# Changing an antibody Fv against a bacterial response regulatory domain-containing protein

Target sequence: MSRKVLIVDDDPSIRTLLDDYLIELDFEILHATDGREGWALYRQHSPDLVIADIFMPEMNGLELTEKIKDSDDPPPVMLISGVPLNQTEIEMQQERADGFLEKPYMFWQMKEMINKLLPETASA

Starting Fv, numbered sequentially along each chain: VH: QVQLQESGPGLVKPSETLSLTCSVSGGSSSSYFWTWIRQPPGKGLEWVGYISQSGNADYNPSLKSRITISVAPSKNHFSLELTSMTAADTAVYYCARFDGELAIGIDYWGQGTLVTVSS VL: DIVMTQSPVSLPVTPGEPASISCNSSQSSLPRYRLLLLDWYLQKPGQSPKLMIYLTSRRAFGVPDRFSGSGSGTDFTLKISRVEAEDVGVYYCMQSFSHPPTFGPGTRVDIK

Predicted structure:
């Protein structure tokens, strides 16, 4: 049974690119266009990984992370940022995400982060 | 329209440091990687390294101990330093742009500048 | 590093004829996934390389529709349906799905 990934990003080109990549890794993909939809799909489907852009309409990725991490047995959350974040800024926001990727990023950086966050997919 | 132009010395002595600058005009954005690629005369292309606008860099492992790429945020330019030059480093050096967010590849290239290592 | 190979090394073509160039990635370094991060570049004589195809099959801006790309896994192909005089040069494939990005050795296309 495929593990589920929730992608929360308001850019349709980015969602399409990630869809192509993650399908090749045998994930079931859930798409949300903003944090509010992301929260709704998270509650409905219980994804195994959440990948969210920090800067989104309605509910930003930091707010979404807080809500997810307050739930029982939350999955890993990877945040993607179009703005550079230093370690101090992350700590001041009391960020609870499990990983960060700064835009722009290379595909191999995305793959490396996914393997870090879901290590049992990398047993092969 | 985006334009990239390499500048720097065309001749470097063995063991010295190469320093090149790429000037970027038009189309500046934080979503791009600024990239160096080289081509020894009559041979193929070798990726050297890249840097993002925010200063995140990565390098070809074969060159990593000798290379520094940097970006000047207030000016649209970025630089390459390559230390301990040898004859194997003789090449045309290109600066280029890579769209890392949309994976469009290396869509703009400079004209290239030949760097010759000789005594 | 992923080693990219190309065939043929040299491809003489009469104007108006089709051309086909292969690019293969080393299997010892490539994961089983199709990652679509394979580009094609043309370097015309005396010029810088120019992006022709990205993501295996998408034409870059301004590239004529006589150029097409395809492939999956470790095997990739660039096709030119009708070669024209301005298509002369060396074609390089490049992978960017593994660090570091690597280029193939090139295929020289000559019009005769």
């Amino acid at each position: 049974m495929s593990r589920k990934v929730l992608i929360v990003d308001d850019d349709p080109s980015i969602r399409t690119l990630l869809d192509d990549y993650l399908i090749e890794l045998d994930f079931e993909i859930l798409h949300a266009t903003d944090g509010r939809e992301g929260w709704a799909l998270y509650r409905q489907h219980s994804p195994d990984l959440v990948i969210a852009d920090i800067f989104m309409p309605e509910m930003n990725g930091l707010e979404l992370t807080e809500k997810i991490k307050d739930s029982d047995d939350p999955p890993p959350v990877m945040l993607i940022s179009g703005v550079p974040l230093n370690q101090t800024e992350i700590e001041m926001q009391q960020e609870r995400a499990d990983g960060f990727l700064e835009k722009p990023y290379m595909f191999w950086q995305m793959k490396e982060m996914i393997n870090k966050l879901l290590p049992e997919t990398a047993s092969a | 329209q985006v334009q990239l132009q390499e500048s720097g010395p065309g001749l470097v002595k063995p063991s010295e440091t190469l320093s090149l600058t790429c000037s970027v005009s038009g189309g500046s954005s934080s979503s791009y990687f600024w990239t160096w690629i080289r081509q020894p005369p009559g041979k193929g292309l070798e990726w050297v390294g890249y840097i993002s606008q925010s200063g995140n860099a990565d390098y070809n492992p074969s060159l990593k101990s000798r290379i520094t790429i940097s970006v000047a945020p207030s000016k649209n330019h970025f630089s390459l330093e390559l230390t301990s030059m040898t004859a194997a480093d003789t090449a045309v050096y290109y600066c280029a742009r890579f769209d890392g967010e949309l994976a469009i590849g290396i869509d703009y290239w400079g004209q290239g500048t030949l760097v010759t290592v000789s005594s | 590093d992923i080693v990219m190979t190309q065939s043929p090394v040299s491809l003489p073509v009469t104007p108006g004829e089709p051309a086909s160039i292969s690019c293969n990635s080393s299997q010892s370094s490539l994961p089983r996934y199709r990652l679509l991060l394979l580009d094609w570049y043309l370097q015309k004589p005396g010029q810088s390389p120019k992006l022709m195809i990205y993501l295996t099959s998408r034409r870059a801006f301004g590239v004529p529709d006589r150029f097409s790309g395809s492939g999956s896994g470790t095997d990739f192909t660039l096709k030119i349906s009708r070669v024209e005089a301005e298509d002369v040069g060396v074609y390089y494939c490049m992978q960017s799905f593994s660090h570091p990005p690597t280029f193939g050795p090139g295929t020289r296309v000559d019009i005769k």

All structures and outcomes here are computed predictions, and none has been confirmed by experiment.

## Candidate 1

Q: The starting design, our first reference, has no reliable pose, so its contacts are unknown. What does VL His99Pro in CDR-L3 do?

A: It is predicted to be tolerated, with no real difference, and the reference stays. The pose remains uncertain, offering no structural explanation.

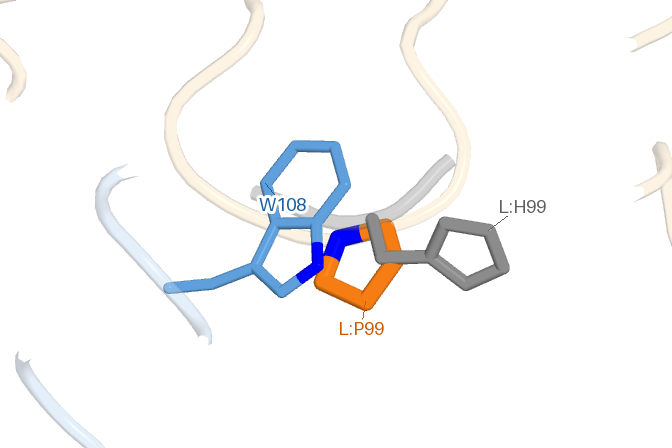
VL His99Pro with target Trp108, showing the old side chain in gray, the new in orange and the target in blue. Dashes in these pictures mark polar contacts in a single prediction; only those that persist from model to model count as bonds in the text.

## Candidate 2

Q: VH Phe98Val shrinks an aromatic residue in CDR-H3 whose partners are also unknown. How does it fare?

A: It is predicted to diminish binding and is dropped. There is still no dependable pose to explain why.

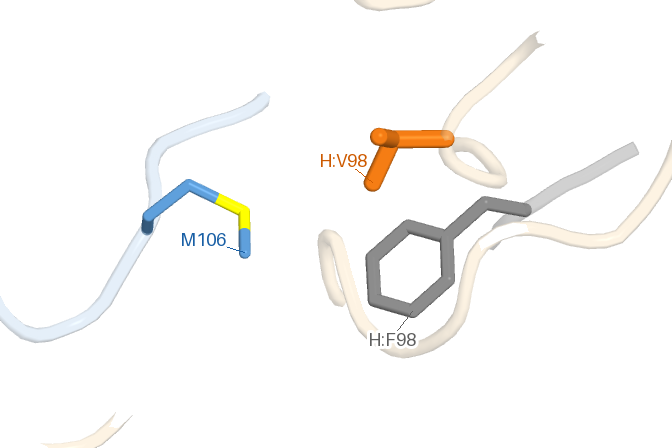
VH Phe98Val with target Met106.

## Candidate 3

Q: VH Glu101Thr/Leu102Tyr removes a charge and adds a ring in CDR-H3, at positions without assignable contacts. What follows?

A: A predicted gain makes this the reference. The Fv now adopts a defined pose, in which VH Tyr102 hydrogen-bonds to target Asp11 and rests against Asp11, Ser13 and Ile14. VH Thr101 grazes target Ile14, Leu17, Lys103 and Pro104. Tyrosine plausibly suits this partly polar patch, although removing an acid near hydrophobic residues could matter too.

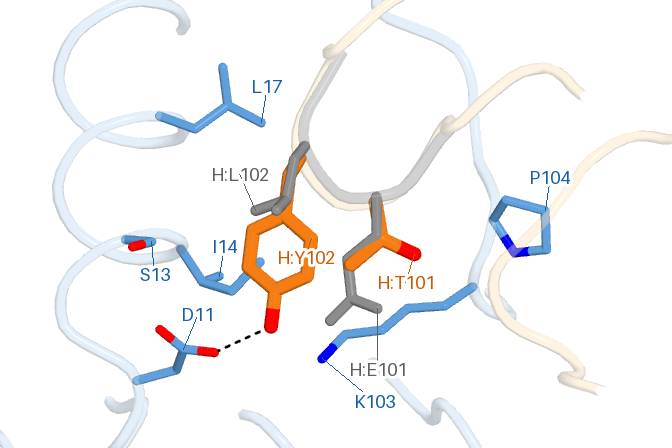
VH Glu101Thr/Leu102Tyr with target Asp11, Ser13, Ile14, Leu17, Lys103 and Pro104.

## Candidate 4

Q: VL Leu35 in CDR-L1 lies against target Glu24 and makes a backbone hydrogen bond to it. What about Leu35Asn?

A: The change is predicted to be advantageous and joins the reference. VL Asn35 has no lasting target contact, so contacts do not explain the gain. A polar residue may simply suit this loop better.

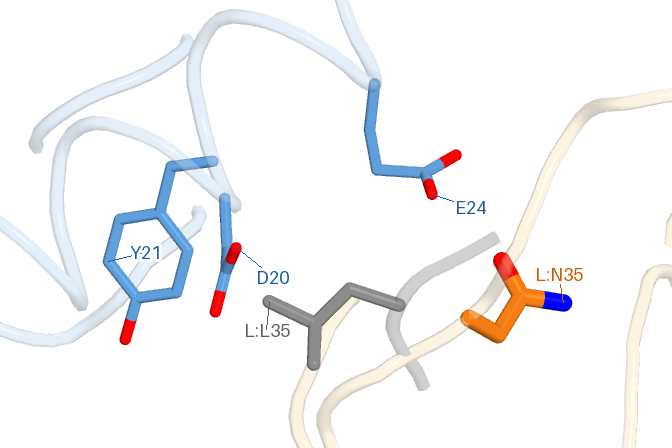
VL Leu35Asn with target Asp20, Tyr21 and Glu24.

## Candidate 5

Q: VH Gly100 in CDR-H3 brushes target Pro104 and Tyr105, while VL Tyr33 in CDR-L1 leans on target Glu24. What do VH Gly100Glu and VL Tyr33Asp do together?

A: They bring a large predicted loss, and the pose becomes uncertain. Aspartate may repel target Glu24, or glutamate may not fit where glycine sits.

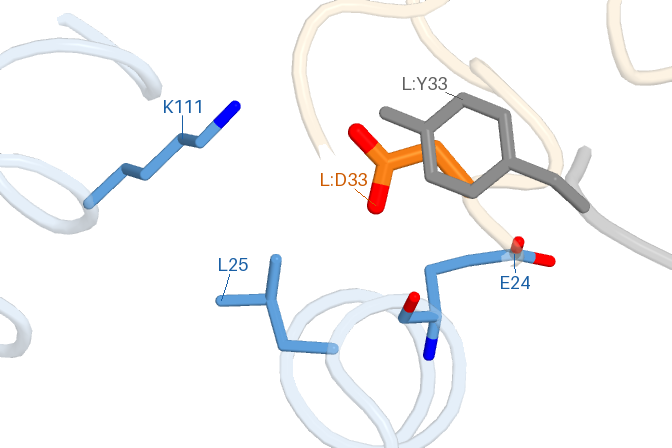
VL Tyr33Asp, laid onto the reference's pose, with target Glu24, Leu25 and Lys111.

## Candidate 6

Q: VH Tyr32 in CDR-H1 makes only light contact with target Pro104. How does Tyr32Ile compare?

A: It is predicted to be severely damaging. Isoleucine keeps the same faint contact, leaving the loss unexplained at the interface. The ring perhaps supports the shape of the antibody's loops.

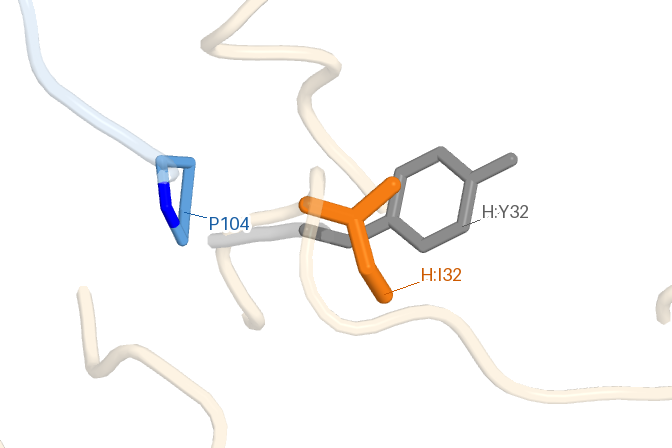
VH Tyr32Ile with target Pro104.

## Candidate 7

Q: VH Tyr32 skims target Pro104, VH Ser54 in CDR-H2 hydrogen-bonds to target Glu102, and VH Phe98 meets target Met106. VL Leu37 in CDR-L1 contacts target Tyr21 and Phe107. What comes of VH Tyr32Asp/Ser54Gly/Phe98Leu with VL Leu37Val?

A: Predicted binding falls sharply, and no clear pose remains. Losing the serine hydroxyl or trimming the other three side chains could be responsible.

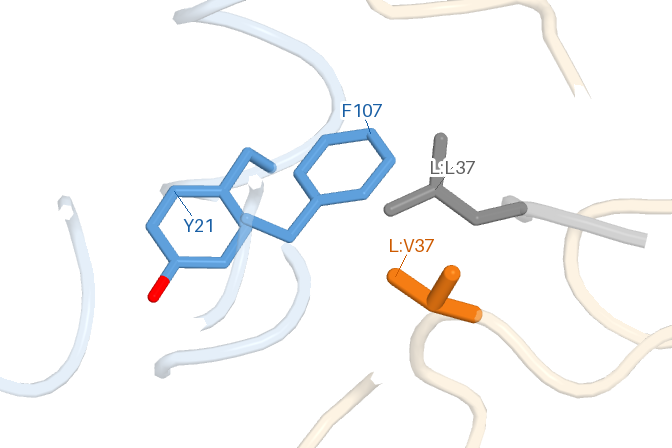
VL Leu37Val with target Tyr21 and Phe107.

## Candidate 8

Q: VH Ser31 in CDR-H1 grazes target Pro104, and VH Thr101 lightly touches target Ile14, Leu17, Lys103 and Pro104. VL Leu37 meets target Tyr21 and Phe107, and VL Pro101 in CDR-L3 sits against target Trp108. What of VH Ser31Val/Thr101Arg with VL Leu37Phe/Pro101Ser?

A: The set is predicted to be highly damaging and leaves the pose unresolved. Arginine near target Lys103 and poorer packing against Trp108 are possible causes, neither tested alone.

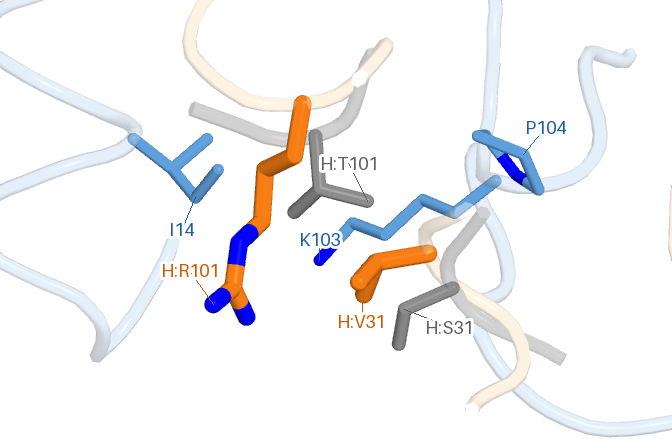
VH Ser31Val/Thr101Arg with target Ile14, Lys103 and Pro104.

## Candidate 9

Q: VL Arg34 in CDR-L1 contacts target Glu24, including through a backbone hydrogen bond. What does Arg34Tyr do?

A: It is predicted to diminish binding. Tyrosine only just reaches Glu24, and the hydrogen bond disappears. A positive side chain probably complements this acidic stretch better.

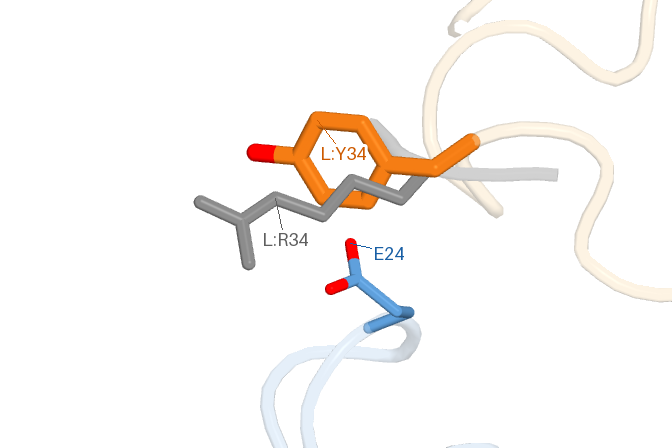
VL Arg34Tyr with target Glu24.

## Candidate 10

Q: VH Ser54, VH Tyr102 and VL Arg34 hydrogen-bond to target Glu102, Asp11 and Glu24, respectively. VL Ser96 in CDR-L3 brushes target Met106 and Trp108. How does VH Ser54Tyr/Tyr102Arg with VL Arg34Tyr/Ser96Val fare?

A: The predicted loss is large, with no trustworthy pose. VL Arg34Tyr is already unfavorable alone, and disturbing the other hydrogen bonds likely adds to the cost.

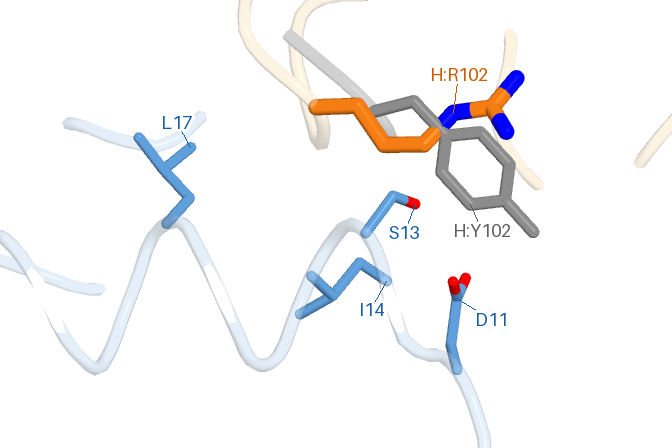
VH Tyr102Arg with target Asp11, Ser13, Ile14 and Leu17.

## Candidate 11

Q: VH Phe33 in CDR-H1 covers target Pro104, Tyr105 and Met106, sharing the methionine with VH Phe98. VL Arg34 contacts target Glu24, and VL Leu55 in CDR-L2 meets target Leu17. What follows from VH Phe33Tyr/Phe98Leu with VL Arg34Met/Leu55Val?

A: This is predicted to diminish binding greatly, and the Fv cannot be placed reliably. Altered packing around target Met106 or the lost positive charge may contribute.

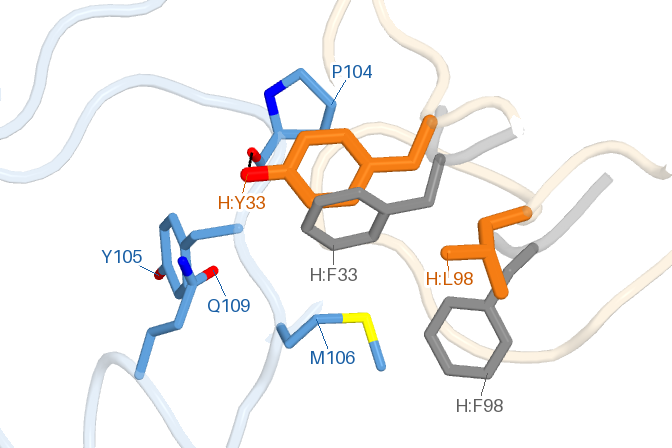
VH Phe33Tyr/Phe98Leu with target Pro104, Tyr105, Met106 and Gln109.

## Candidate 12

Q: VH Gly100 skims target Pro104 and Tyr105. VL Tyr33 contacts target Glu24, VL Leu37 meets target Tyr21 and Phe107, and VL His99 rests on target Trp108. What about VH Gly100Ala with VL Tyr33Lys/Leu37His/His99Pro?

A: The combination is predicted to boost binding and becomes the reference. VH Ala100 grazes target Tyr105 and Met106. VL Lys33, His37 and Pro99 lie against target Glu24, Phe107 and Trp108, respectively. Lysine beside an acid is a plausible benefit, consistent with candidate 5, but no single change can be credited. VL His99Pro alone is neutral in candidate 1, though in a design without a defined pose.

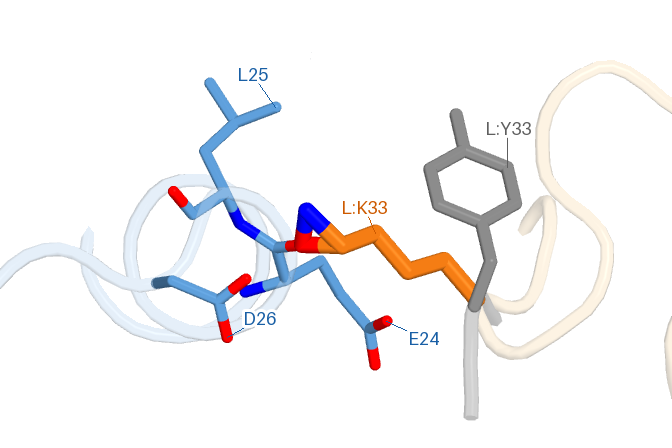
VL Tyr33Lys with target Glu24, Leu25 and Asp26.

## Candidate 13

Q: VH Phe33 covers target Pro104 to Met106. In CDR-L1, VL Arg32 forms a salt bridge with target Asp26, and VL Leu36 contacts target Asp20, which VL Arg58 in CDR-L2 also brushes. What does VH Phe33Gln with VL Arg32Phe/Leu36Phe/Arg58Gly do?

A: A steep predicted loss follows, without a settled pose. Removing the VH ring or the positive charges facing target acids could account for it.

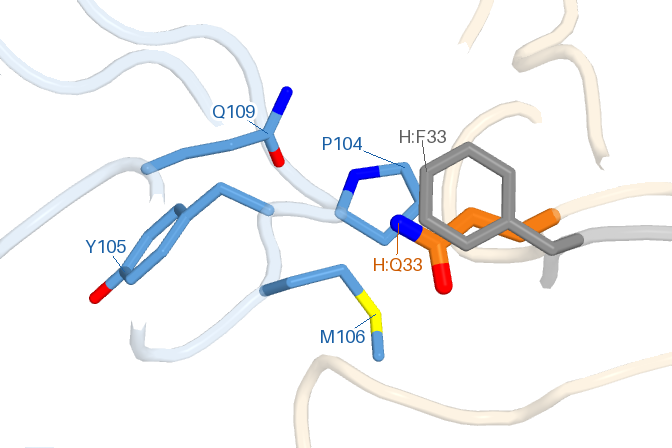
VH Phe33Gln with target Pro104, Tyr105, Met106 and Gln109.

## Candidate 14

Q: VH Phe98 sits against target Met106. How does Phe98Asp compare?

A: It is predicted to be damaging, and the reference stays. Aspartate scarcely reaches the methionine. Together with the valine in candidate 2, this suggests that the position prefers a large hydrophobic side chain.

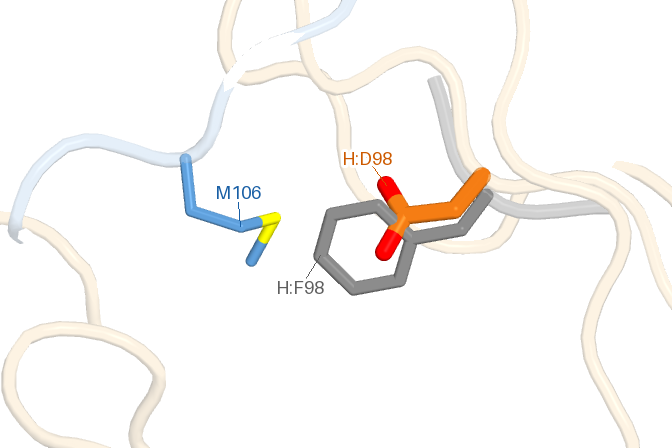
VH Phe98Asp with target Met106.

## What the target wants from a binder

Candidate 12 is the best design, with a confidently modelled interface and a large predicted gain over the start. It carries VH Gly100Ala/Glu101Thr/Leu102Tyr and VL Tyr33Lys/Leu35Asn/Leu37His/His99Pro.

Its sequence: VH: QVQLQESGPGLVKPSETLSLTCSVSGGSSSSYFWTWIRQPPGKGLEWVGYISQSGNADYNPSLKSRITISVAPSKNHFSLELTSMTAADTAVYYCARFDATYAIGIDYWGQGTLVTVSS VL: DIVMTQSPVSLPVTPGEPASISCNSSQSSLPRKRNLHLDWYLQKPGQSPKLMIYLTSRRAFGVPDRFSGSGSGTDFTLKISRVEAEDVGVYYCMQSFSPPPTFGPGTRVDIK

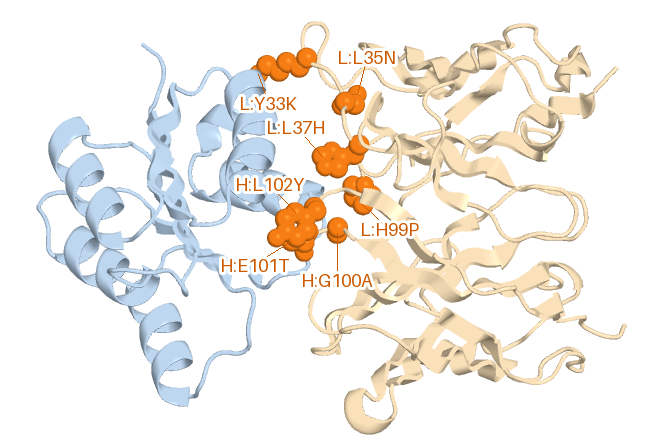
The final complex, with the target pale blue, the binder pale orange and side chains that differ from the start as orange spheres.

The predictions favor hydrophobic packing along target Pro104 to Trp108. Aromatic VH Phe33, Tyr50 and Phe98 gather around target Met106, VL His37 meets target Phe107, and VL Pro99 and Pro101 rest on target Trp108. Hydroxyl-bearing VH Tyr102 and Ser54 supply hydrogen bonds to target Asp11 and Glu102, while small VH Ala103 fits against target Leu17. Near acidic target Glu24 and Asp26, the favored loop is positive, with VL Arg32, Lys33 and Arg34 followed by polar Asn35.

The predictions argue against shrinking VH Phe98, against isoleucine for VH Tyr32 despite its slight contact, and against tyrosine for VL Arg34. Acids at VH 100 or VL 33 and arginines at VH 101 or 102 also look risky, although that evidence comes only from combined changes.